# Interface requirements of an antibody Fv directed at HPr

The target is the phosphocarrier protein HPr from Thermoproteota. The site addressed here consists mainly of β-strands, together with a connecting loop and part of an adjacent helix.

Target sequence: MARKRTAVKLMNELGLSGRAASLFVETARKFKSHIIVQKDGEKADAKNLHKVLSLHAECGHTIVITAEGPDAEEAVSELVSLVKNRFGEMKKFRM

Starting antibody Fv: VH: EVQLVQSGAEVKKPGESLKISCKGSGYDFDEFLYGWVRQMPGKGLEWMGIIYPNIGDARYSPSFQGQVTISADKSITTAYLQWSSLKASDTAMYYCARLDSGFGLNAYDLWGQGTLVTVSS VL: DIVMTQTPLSSPVTLGQPASISCRSSQSLLSNQGKSLLSWLQQRPGQPPRLLIYEASNRYSGVPDRFSGSGAGTDFTLKISRVEAEDVGVYYCMQLLKTPYTFGGGTKVEIK

Folding the sequences together gives this model.
């Protein structure tokens, strides 16, 4: 069972809320691995929108993404890419 | 052996720079976050900040923001605490510790042995 | 910032007798997962801190079962059921819910 963990800084205006949170959760749900997203002491199942929103992770915060399962590396890589691309908020700016 | 080993004791004068180190071994360094804690002589523990070594991003307690620099070099599994200009009030014991998160304990479960920094004229 | 208040400041105890240390936080330490994110640390004379209890009540690996943690939300207790000579030191509570993470002022346990 593979495990992968990395941190990434939220740089988009809304952070992990609204459309960005929805896109993050939908992306996480594509993978078989169990995925946790964490800000400070608060953890959320990355596949549960309500829990992800409850993190109140804003622009400038660093989140830790941890995945465990058969596709853990791919899951973390895609979620990190989504965050680094600011959830498409630059020209696809209000996703 | 799973451990954090800190650099040795330092005796400095005010105005000098200093960089102390905290080397992790026996585990996957990138799986954890690393904090620094100050203990002034005869006093309690003060959290200084934390670093996310895979992105090099540090977060500071407001009391230490702008006073120190926290950094890491994951290629040699080492976290650092640095002053550009030491003050006598920086005399203290400094600890590093790793934070287990995600599926883990959400606690500082491993501590370095401490680095004593003495700053005096 | 979350303020952590420990009592007593000093707890002299007779060898083999119990000790009880209180910690109160200025705001709830309850996470959205229903866990109270409070750790207890032990610092023996001349040594670094060491983790005893995490998430208020879970004993860390290798910690003797005479140490127990209880409480939730804002009020927490560390108990040592039978104090031994090696239990001398300063005990700290620490919250890990929100940065900046903060410690209590410490409680010195000593044998009288």
């Amino acid at each position: 069972m593979a495990r992968k963990r990395t941190a990434v800084k939220l740089m988009n205006e809304l952070g992990l809320s609204g459309r960005a949170a929805s896109l993050f959760v939908e992306t996480a749900r594509k993978f078989k691995s169990h995925i946790i997203v964490q800000k400070d002491g608060e953890k959320a199942d990355a596949k549960n929108l309500h829990k992800v929103l409850s993190l109140h992770a804003e622009c400038g915060h660093t989140i830790v993404i941890t995945a465990e399962g058969p596709d853990a590396e791919e899951a973390v890589s895609e979620l990190v890419s989504l965050v680094k691309n600011r959830f498409g908020e630059m020209k696809k700016f209000r996703m | 052996e799973v451990q954090l080993v800190q650099s040795g004791a330092e005796v400095k004068k005010p105005g000098e720079s200093l960089k102390i180190s905290c080397k992790g071994s026996g585990y996957d360094f990138d799986e954890f976050l690393y904090g620094w804690v100050r203990q002034m002589p005869g006093k309690g523990l003060e959290w200084m900040g934390i670093i996310y070594p895979n992105i090099g991003d540090a977060r500071y307690s407001p009391s230490f923001q702008g006073q120190v620099t926290i950094s890491a070099d994951k290629s040699i599994t080492t976290a650092y605490l640095q002053w550009s200009s030491l003050k006598a009030s920086d005399t203290a014991m400094y600890y590093c510790a790793r934070l287990d998160s995600g599926f883990g304990l959400n606690a500082y479960d491993l501590w370095g042995q401490g680095t004593l920094v003495t700053v005096s004229s | 910032d979350i303020v952590m208040t420990q009592t007593p400041l000093s707890s002299p105890v007779t060898l083999g007798q119990p000790a009880s240390i209180s910690c109160r936080s200025s705001q709830s330490l309850l996470s959205n997962q229903g866990k109270s994110l409070l750790s207890w640390l032990q610092q023996r004379p001349g040594q670094p801190p060491r983790l005893l209890i995490y998430e208020a009540s879970n004993r860390y690996s290798g910690v003797p079962d005479r140490f127990s943690g209880s409480g939730a939300g804002t009020d927490f207790t560390l108990k040592i059921s039978r104090v031994e000579a090696e239990d001398v030191g300063v005990y700290y509570c620490m919250q890990l819910l929100k940065t900046p993470y903060t410690f209590g002022g410490g409680t010195k346990v000593e044998i009288k």

Binder residues carry the prefix HC (heavy chain) or LC (light chain), and unprefixed residues belong to the target. Numbering is sequential along each chain. All structures and effects described here come from computational prediction, not from measurement. Each variant is compared with the parent sequence, the best design at that point.

## The heavy-chain loops and CDR-L1

As a result of HC G102D/LC S31N, predicted affinity falls sharply. In the parent, the backbone of HC G102 in CDR-H3 hydrogen-bonds to target Q38 and K43, while LC S31 only grazes G41 and E42. The variant cannot be placed reliably on the target. Crowding at the glycine position is plausible, but the two mutations are not separated.

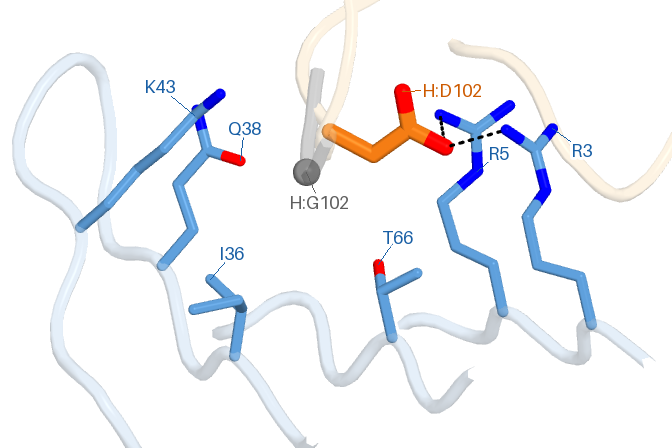
HC G102D near target R5, Q38 and K43, with the old side chain gray, the new one orange and target residues blue. Only one of the repeated predictions is pictured each time, with dashes for its possible hydrogen bonds; the discussion ignores those that don't recur across predictions.

With HC E31R/I55W, the binder is predicted to grip the target far less well. HC E31 in CDR-H1 had bonded to R5 through its backbone, and HC I55 in CDR-H2 had rested against A7 and V8. No dependable binding mode remains. Either charge repulsion near R5 or the bulk of tryptophan could be responsible.

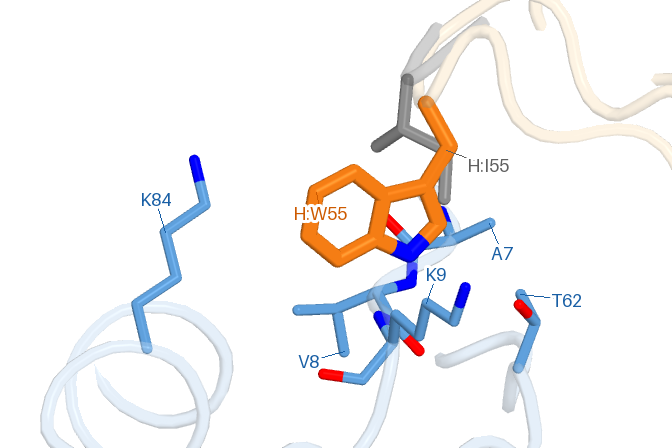
HC I55W laid onto the parent's pose, near target A7, V8 and K9.

The LC N32I variant, set against the parent sequence, is a much stronger predicted binder. In CDR-L1, asparagine had hydrogen-bonded to S54 and the K43 backbone. Isoleucine gives up these bonds, keeps its backbone bonds to E42 and K51, and lies against E42, K43, A44 and S54. This patch seems to reward nonpolar packing, perhaps because the aliphatic stems of glutamate and lysine offer a hydrophobic surface. The gain comes despite loss of the salt bridge between HC R59 and D40, and the mutation is carried forward.

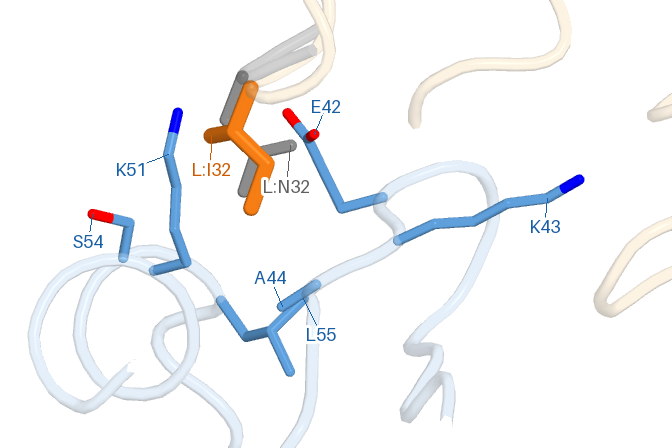
LC N32I among target E42, K43, A44 and S54.

## CDR-H3 and the contacts around the target loop

The predicted consequence of HC N106M/LC Q33E is essentially preserved binding. Methionine exchanges a hydrogen bond to the G41 backbone and contact with K43 for packing against G41. Glutamate leans on K43 as glutamine did, without forming the salt bridge its charge might suggest. The parent is retained.

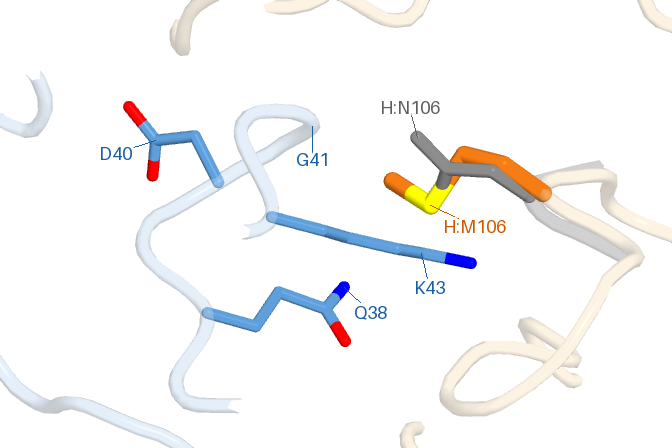
HC N106M near target Q38, G41 and K43.

Variant HC G104A, modeled against the target, shows a loss in affinity. The backbone hydrogen bond to K43 survives, so the contacts do not explain the result. The loop may need the conformational freedom of glycine here.

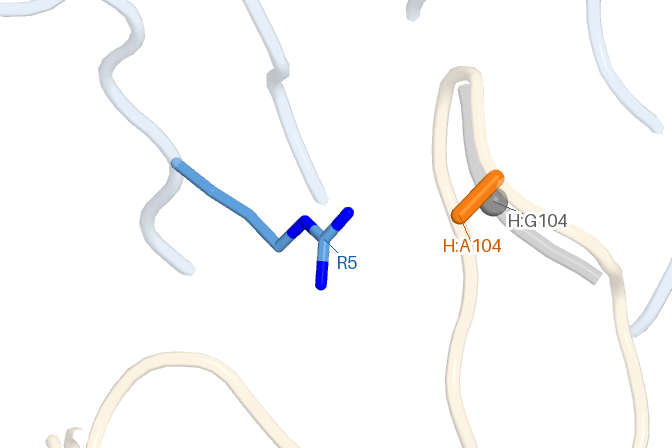
HC G104A beside target R5.

Modeling suggests that, upon HC S101T/N106M, the binder gains affinity. Threonine keeps the backbone bond to R5, adds a side-chain hydrogen bond to it, and packs against Q38, plausibly helped by its extra methyl group. Methionine again settles on G41. Its earlier appearance in a neutral pair points toward threonine as the source of the gain, although neither mutation is tested alone. Both join the parent sequence.

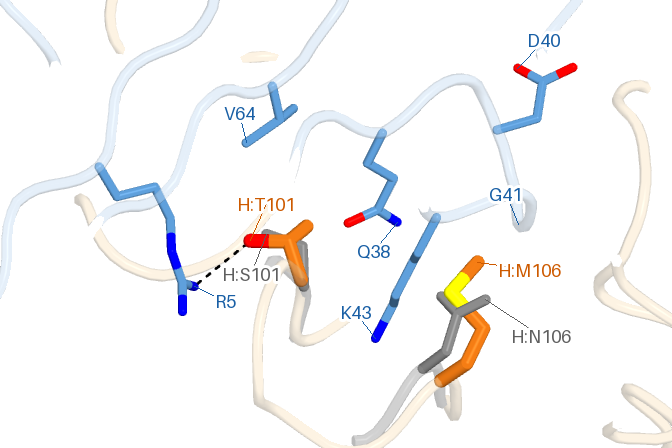
HC S101T/N106M with target R5, Q38, G41 and K43.

As a result of LC L96P, computed affinity decreases. Leucine and proline both make only marginal contact with G41, but nearby LC T99 loses its backbone hydrogen bond to D40. Proline restricts the backbone and may therefore act by reshaping CDR-L3.

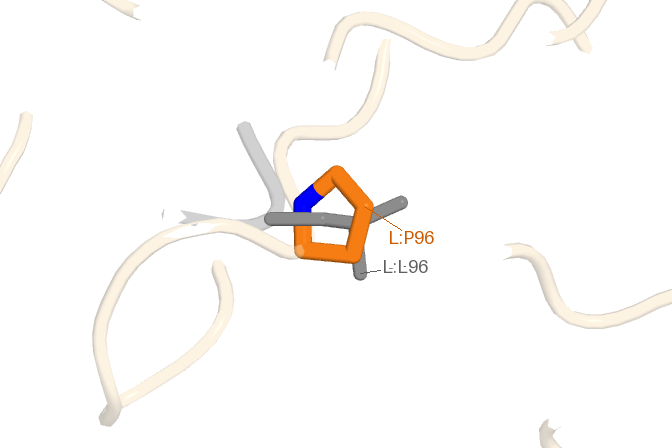
LC L96P, with no target residue close enough to be drawn.

## CDR-H2 and CDR-H3 on the strands

With HC Y52R/G104N, the modeled grip on the target is much weaker. In the parent, HC Y52 covers A7, T62 and V64, and the HC G104 backbone bonds to K43. The variant has no credible bound arrangement. Arginine may suit that uncharged patch poorly, and asparagine replaces a glycine where even alanine is unfavorable, so either could contribute.

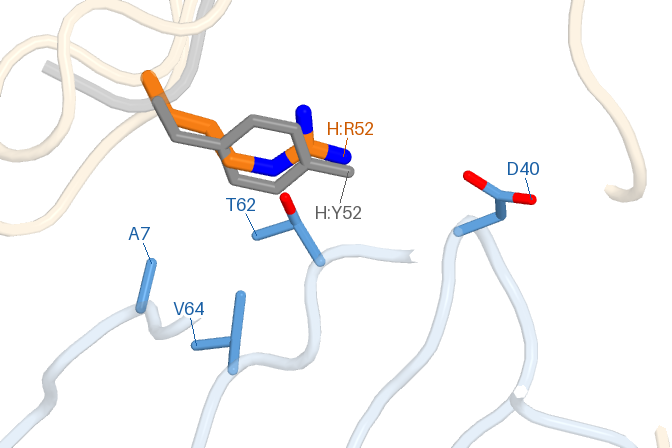
HC Y52R near target A7, T62 and V64.

The HC Y52F/G102D variant is predicted to be a far weaker binder than the parent sequence. Phenylalanine preserves the packing on A7, T62 and V64. Aspartate forms a salt bridge with R3 and keeps the backbone bond to K43, but loses the one to Q38. Another backbone bond to K43 passes from HC G104 to HC L105. These shifts suggest a disturbed CDR-H3, though a cost from removing the tyrosine hydroxyl cannot be excluded.

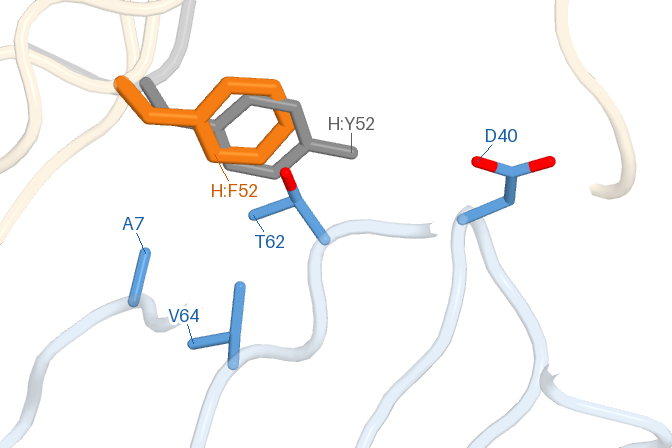
HC Y52F near target A7, T62 and V64.

The consequence of HC G102L alone is greatly weakened predicted binding. Leucine packs against R5, but the position's backbone bonds to Q38 and K43 disappear, as does the salt bridge from HC D100 to R5. K43 now bonds to the backbones of HC T101 and HC L105 instead of HC G104. The loop apparently has to rearrange to accommodate a side chain.

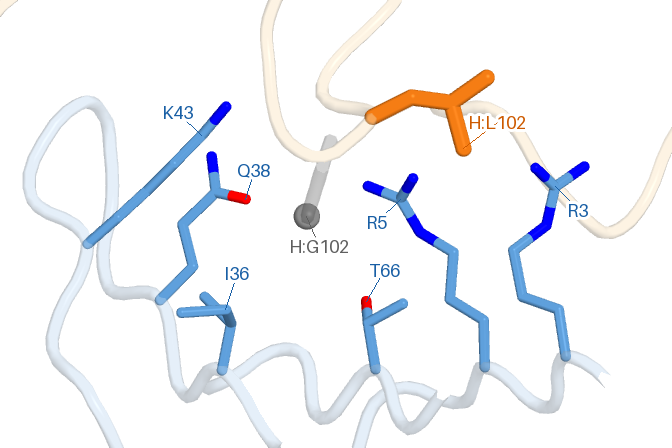
HC G102L among target R5, Q38 and K43.

Variant HC G102V shows a large loss in computed affinity. Valine touches R3, and the same bonds to Q38 and K43 are lost, along with the HC D100 salt bridge. A new backbone bond from HC D30 to R5 does not compensate. Since aspartate, leucine and valine all accompany large losses, the likely requirement is glycine's small size or backbone flexibility.

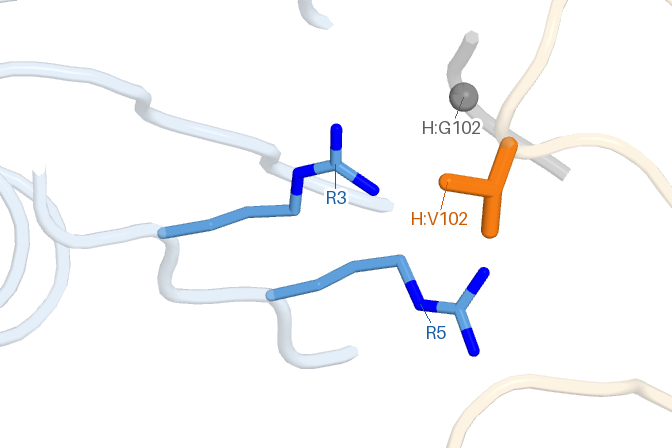
HC G102V near target R3 and R5, with the parent laid onto the new pose.

## CDR-H1 and the aromatic contacts of both chains

Modeling suggests that HC E31D/LC Q33Y raises affinity for the target. The shorter aspartate maintains the backbone bond to R5. Where glutamine had contacted only K43, tyrosine lies along both E42 and K43 and hydrogen-bonds to the G41 backbone. A broad ring bearing a hydroxyl seems well matched to this loop edge, although the pairing leaves the credit uncertain. Both mutations are carried forward.

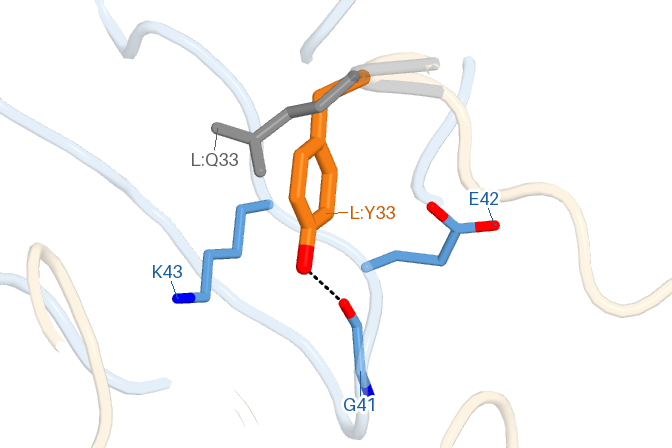
LC Q33Y beside target G41, E42 and K43.

As a result of HC Y52T/LC Y33Q, predicted affinity drops steeply. Threonine reaches A7 but not T62 or V64, and glutamine retains only K43. HC N54 also loses contact with A7, LC I32 loses contact with L55, and the HC D100 salt bridge breaks. Removing both rings appears to loosen the interface broadly, even though HC R59 pairs with D40 again.

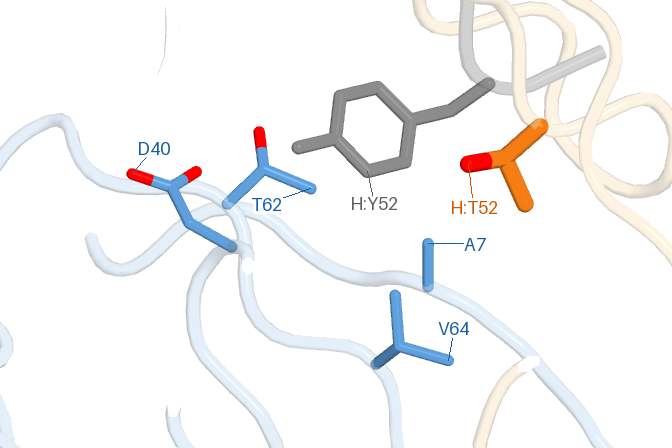
HC Y52T near target A7, D40, T62 and V64.

With HC F32L/LC Y33W, the binder is expected to hold the target less well. Tryptophan packs on I36, K43 and A44 but lacks tyrosine's bond to G41. Hydrogen bonds from HC N54 to T6 and from the LC I32 backbone to K51 are also lost, while the HC R59 salt bridge returns. Neither residue at HC position 32 contacts the target consistently, so any effect there is probably indirect.

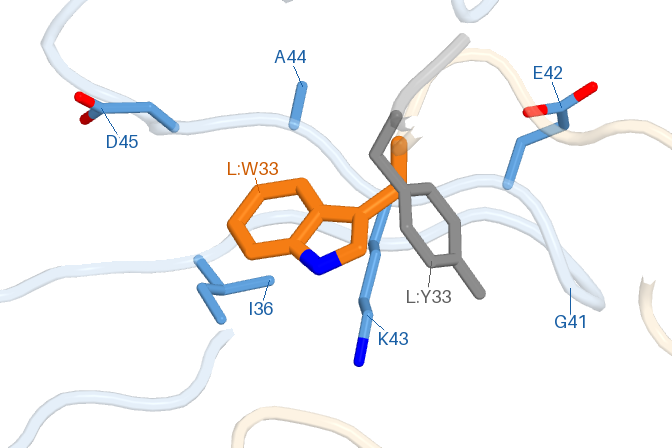
LC Y33W near target I36, G41, K43 and A44.

The HC F103T variant, set against the parent sequence, is a far weaker binder in the model. Phenylalanine spans R3, H34, I36, T66, A67 and E68, and with threonine no reliable complex is predicted. The ring probably anchors CDR-H3 across the strands, covering a surface that a small polar side chain cannot.

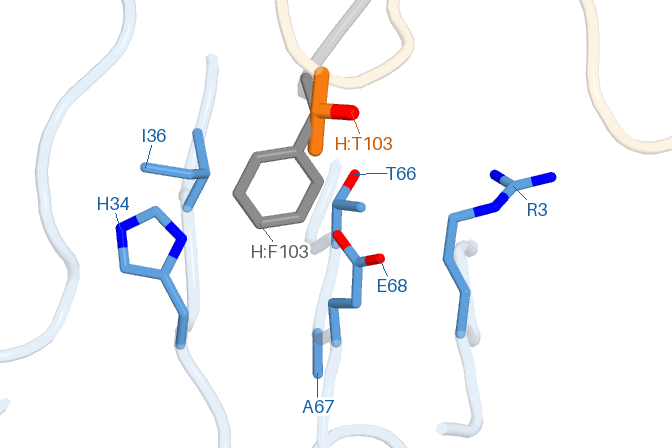
HC F103T among target H34, I36, T66 and E68.

The predicted consequence of HC G102D/LC Y33Q is severely weakened binding. Aspartate again pairs with R3 while the bond to Q38 is lost, and a K43 bond again moves from HC G104 to HC L105. Glutamine gives up the contacts with G41 and E42. Both changes plausibly contribute, and added packing of HC I55 on T62 does not offset them.

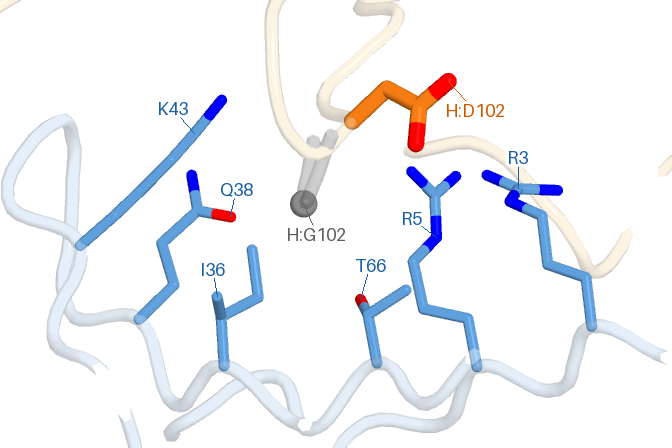
HC G102D near target R3, Q38 and K43.

Variant HC Y52T, modeled alone, shows a loss in affinity. Contact with T62 and V64 disappears, while the HC R59 salt bridge to D40 re-forms. The ring's coverage therefore seems to matter in itself. The loss is smaller than in combination with LC Y33Q, which suggests that LC Y33 contributes as well.

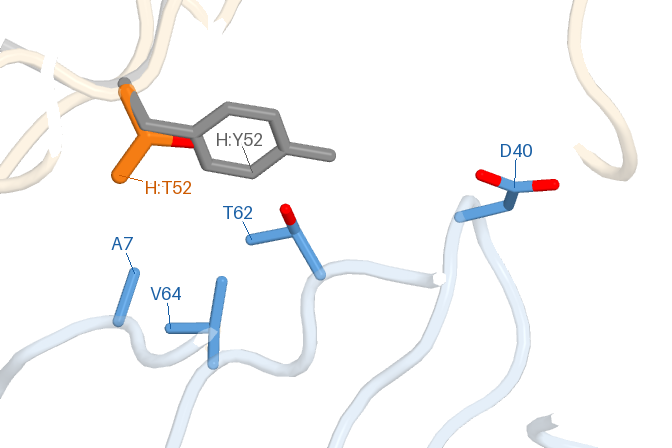
HC Y52T with target A7, D40, T62 and V64.

## The interface as a whole

The best design carries HC E31D/S101T/N106M and LC N32I/Q33Y. Its interface is modeled with confidence, and it is predicted to bind far better than the starting Fv.

Final sequence: VH: EVQLVQSGAEVKKPGESLKISCKGSGYDFDDFLYGWVRQMPGKGLEWMGIIYPNIGDARYSPSFQGQVTISADKSITTAYLQWSSLKASDTAMYYCARLDTGFGLMAYDLWGQGTLVTVSS VL: DIVMTQTPLSSPVTLGQPASISCRSSQSLLSIYGKSLLSWLQQRPGQPPRLLIYEASNRYSGVPDRFSGSGAGTDFTLKISRVEAEDVGVYYCMQLLKTPYTFGGGTKVEIK

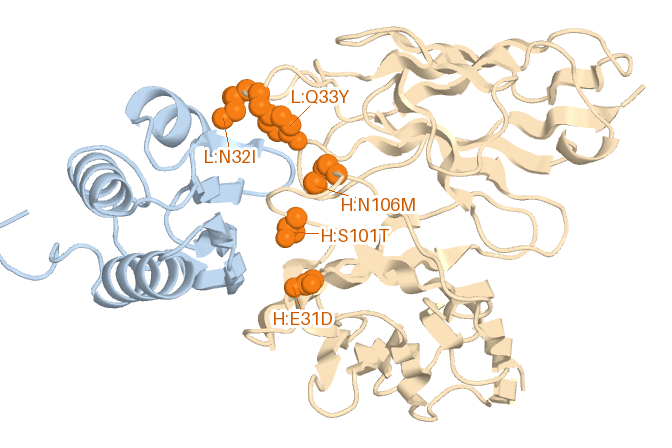
The final complex, with the target pale blue, the binder pale orange and side chains that differ from the start as orange spheres.

On the strands, the predictions favor aromatic side chains at HC 103, over H34, I36 and T66, and at HC 52, over A7, T62 and V64. Around R5 they favor an acidic residue at HC 100 and threonine at HC 101, the latter tested only alongside HC M106. Glycines at HC 102 and HC 104 appear to let the CDR-H3 backbone engage Q38 and K43. In the light chain, the preferred residues are a branched hydrophobic side chain at LC 32, between E42, K43 and the helix, and tyrosine at LC 33, reaching G41.

The same predictions argue against replacing either glycine, shrinking the aromatic residues, or placing proline at LC 96. They also give no reason to pursue salt bridges to R3 or D40 at the expense of packing and backbone hydrogen bonds.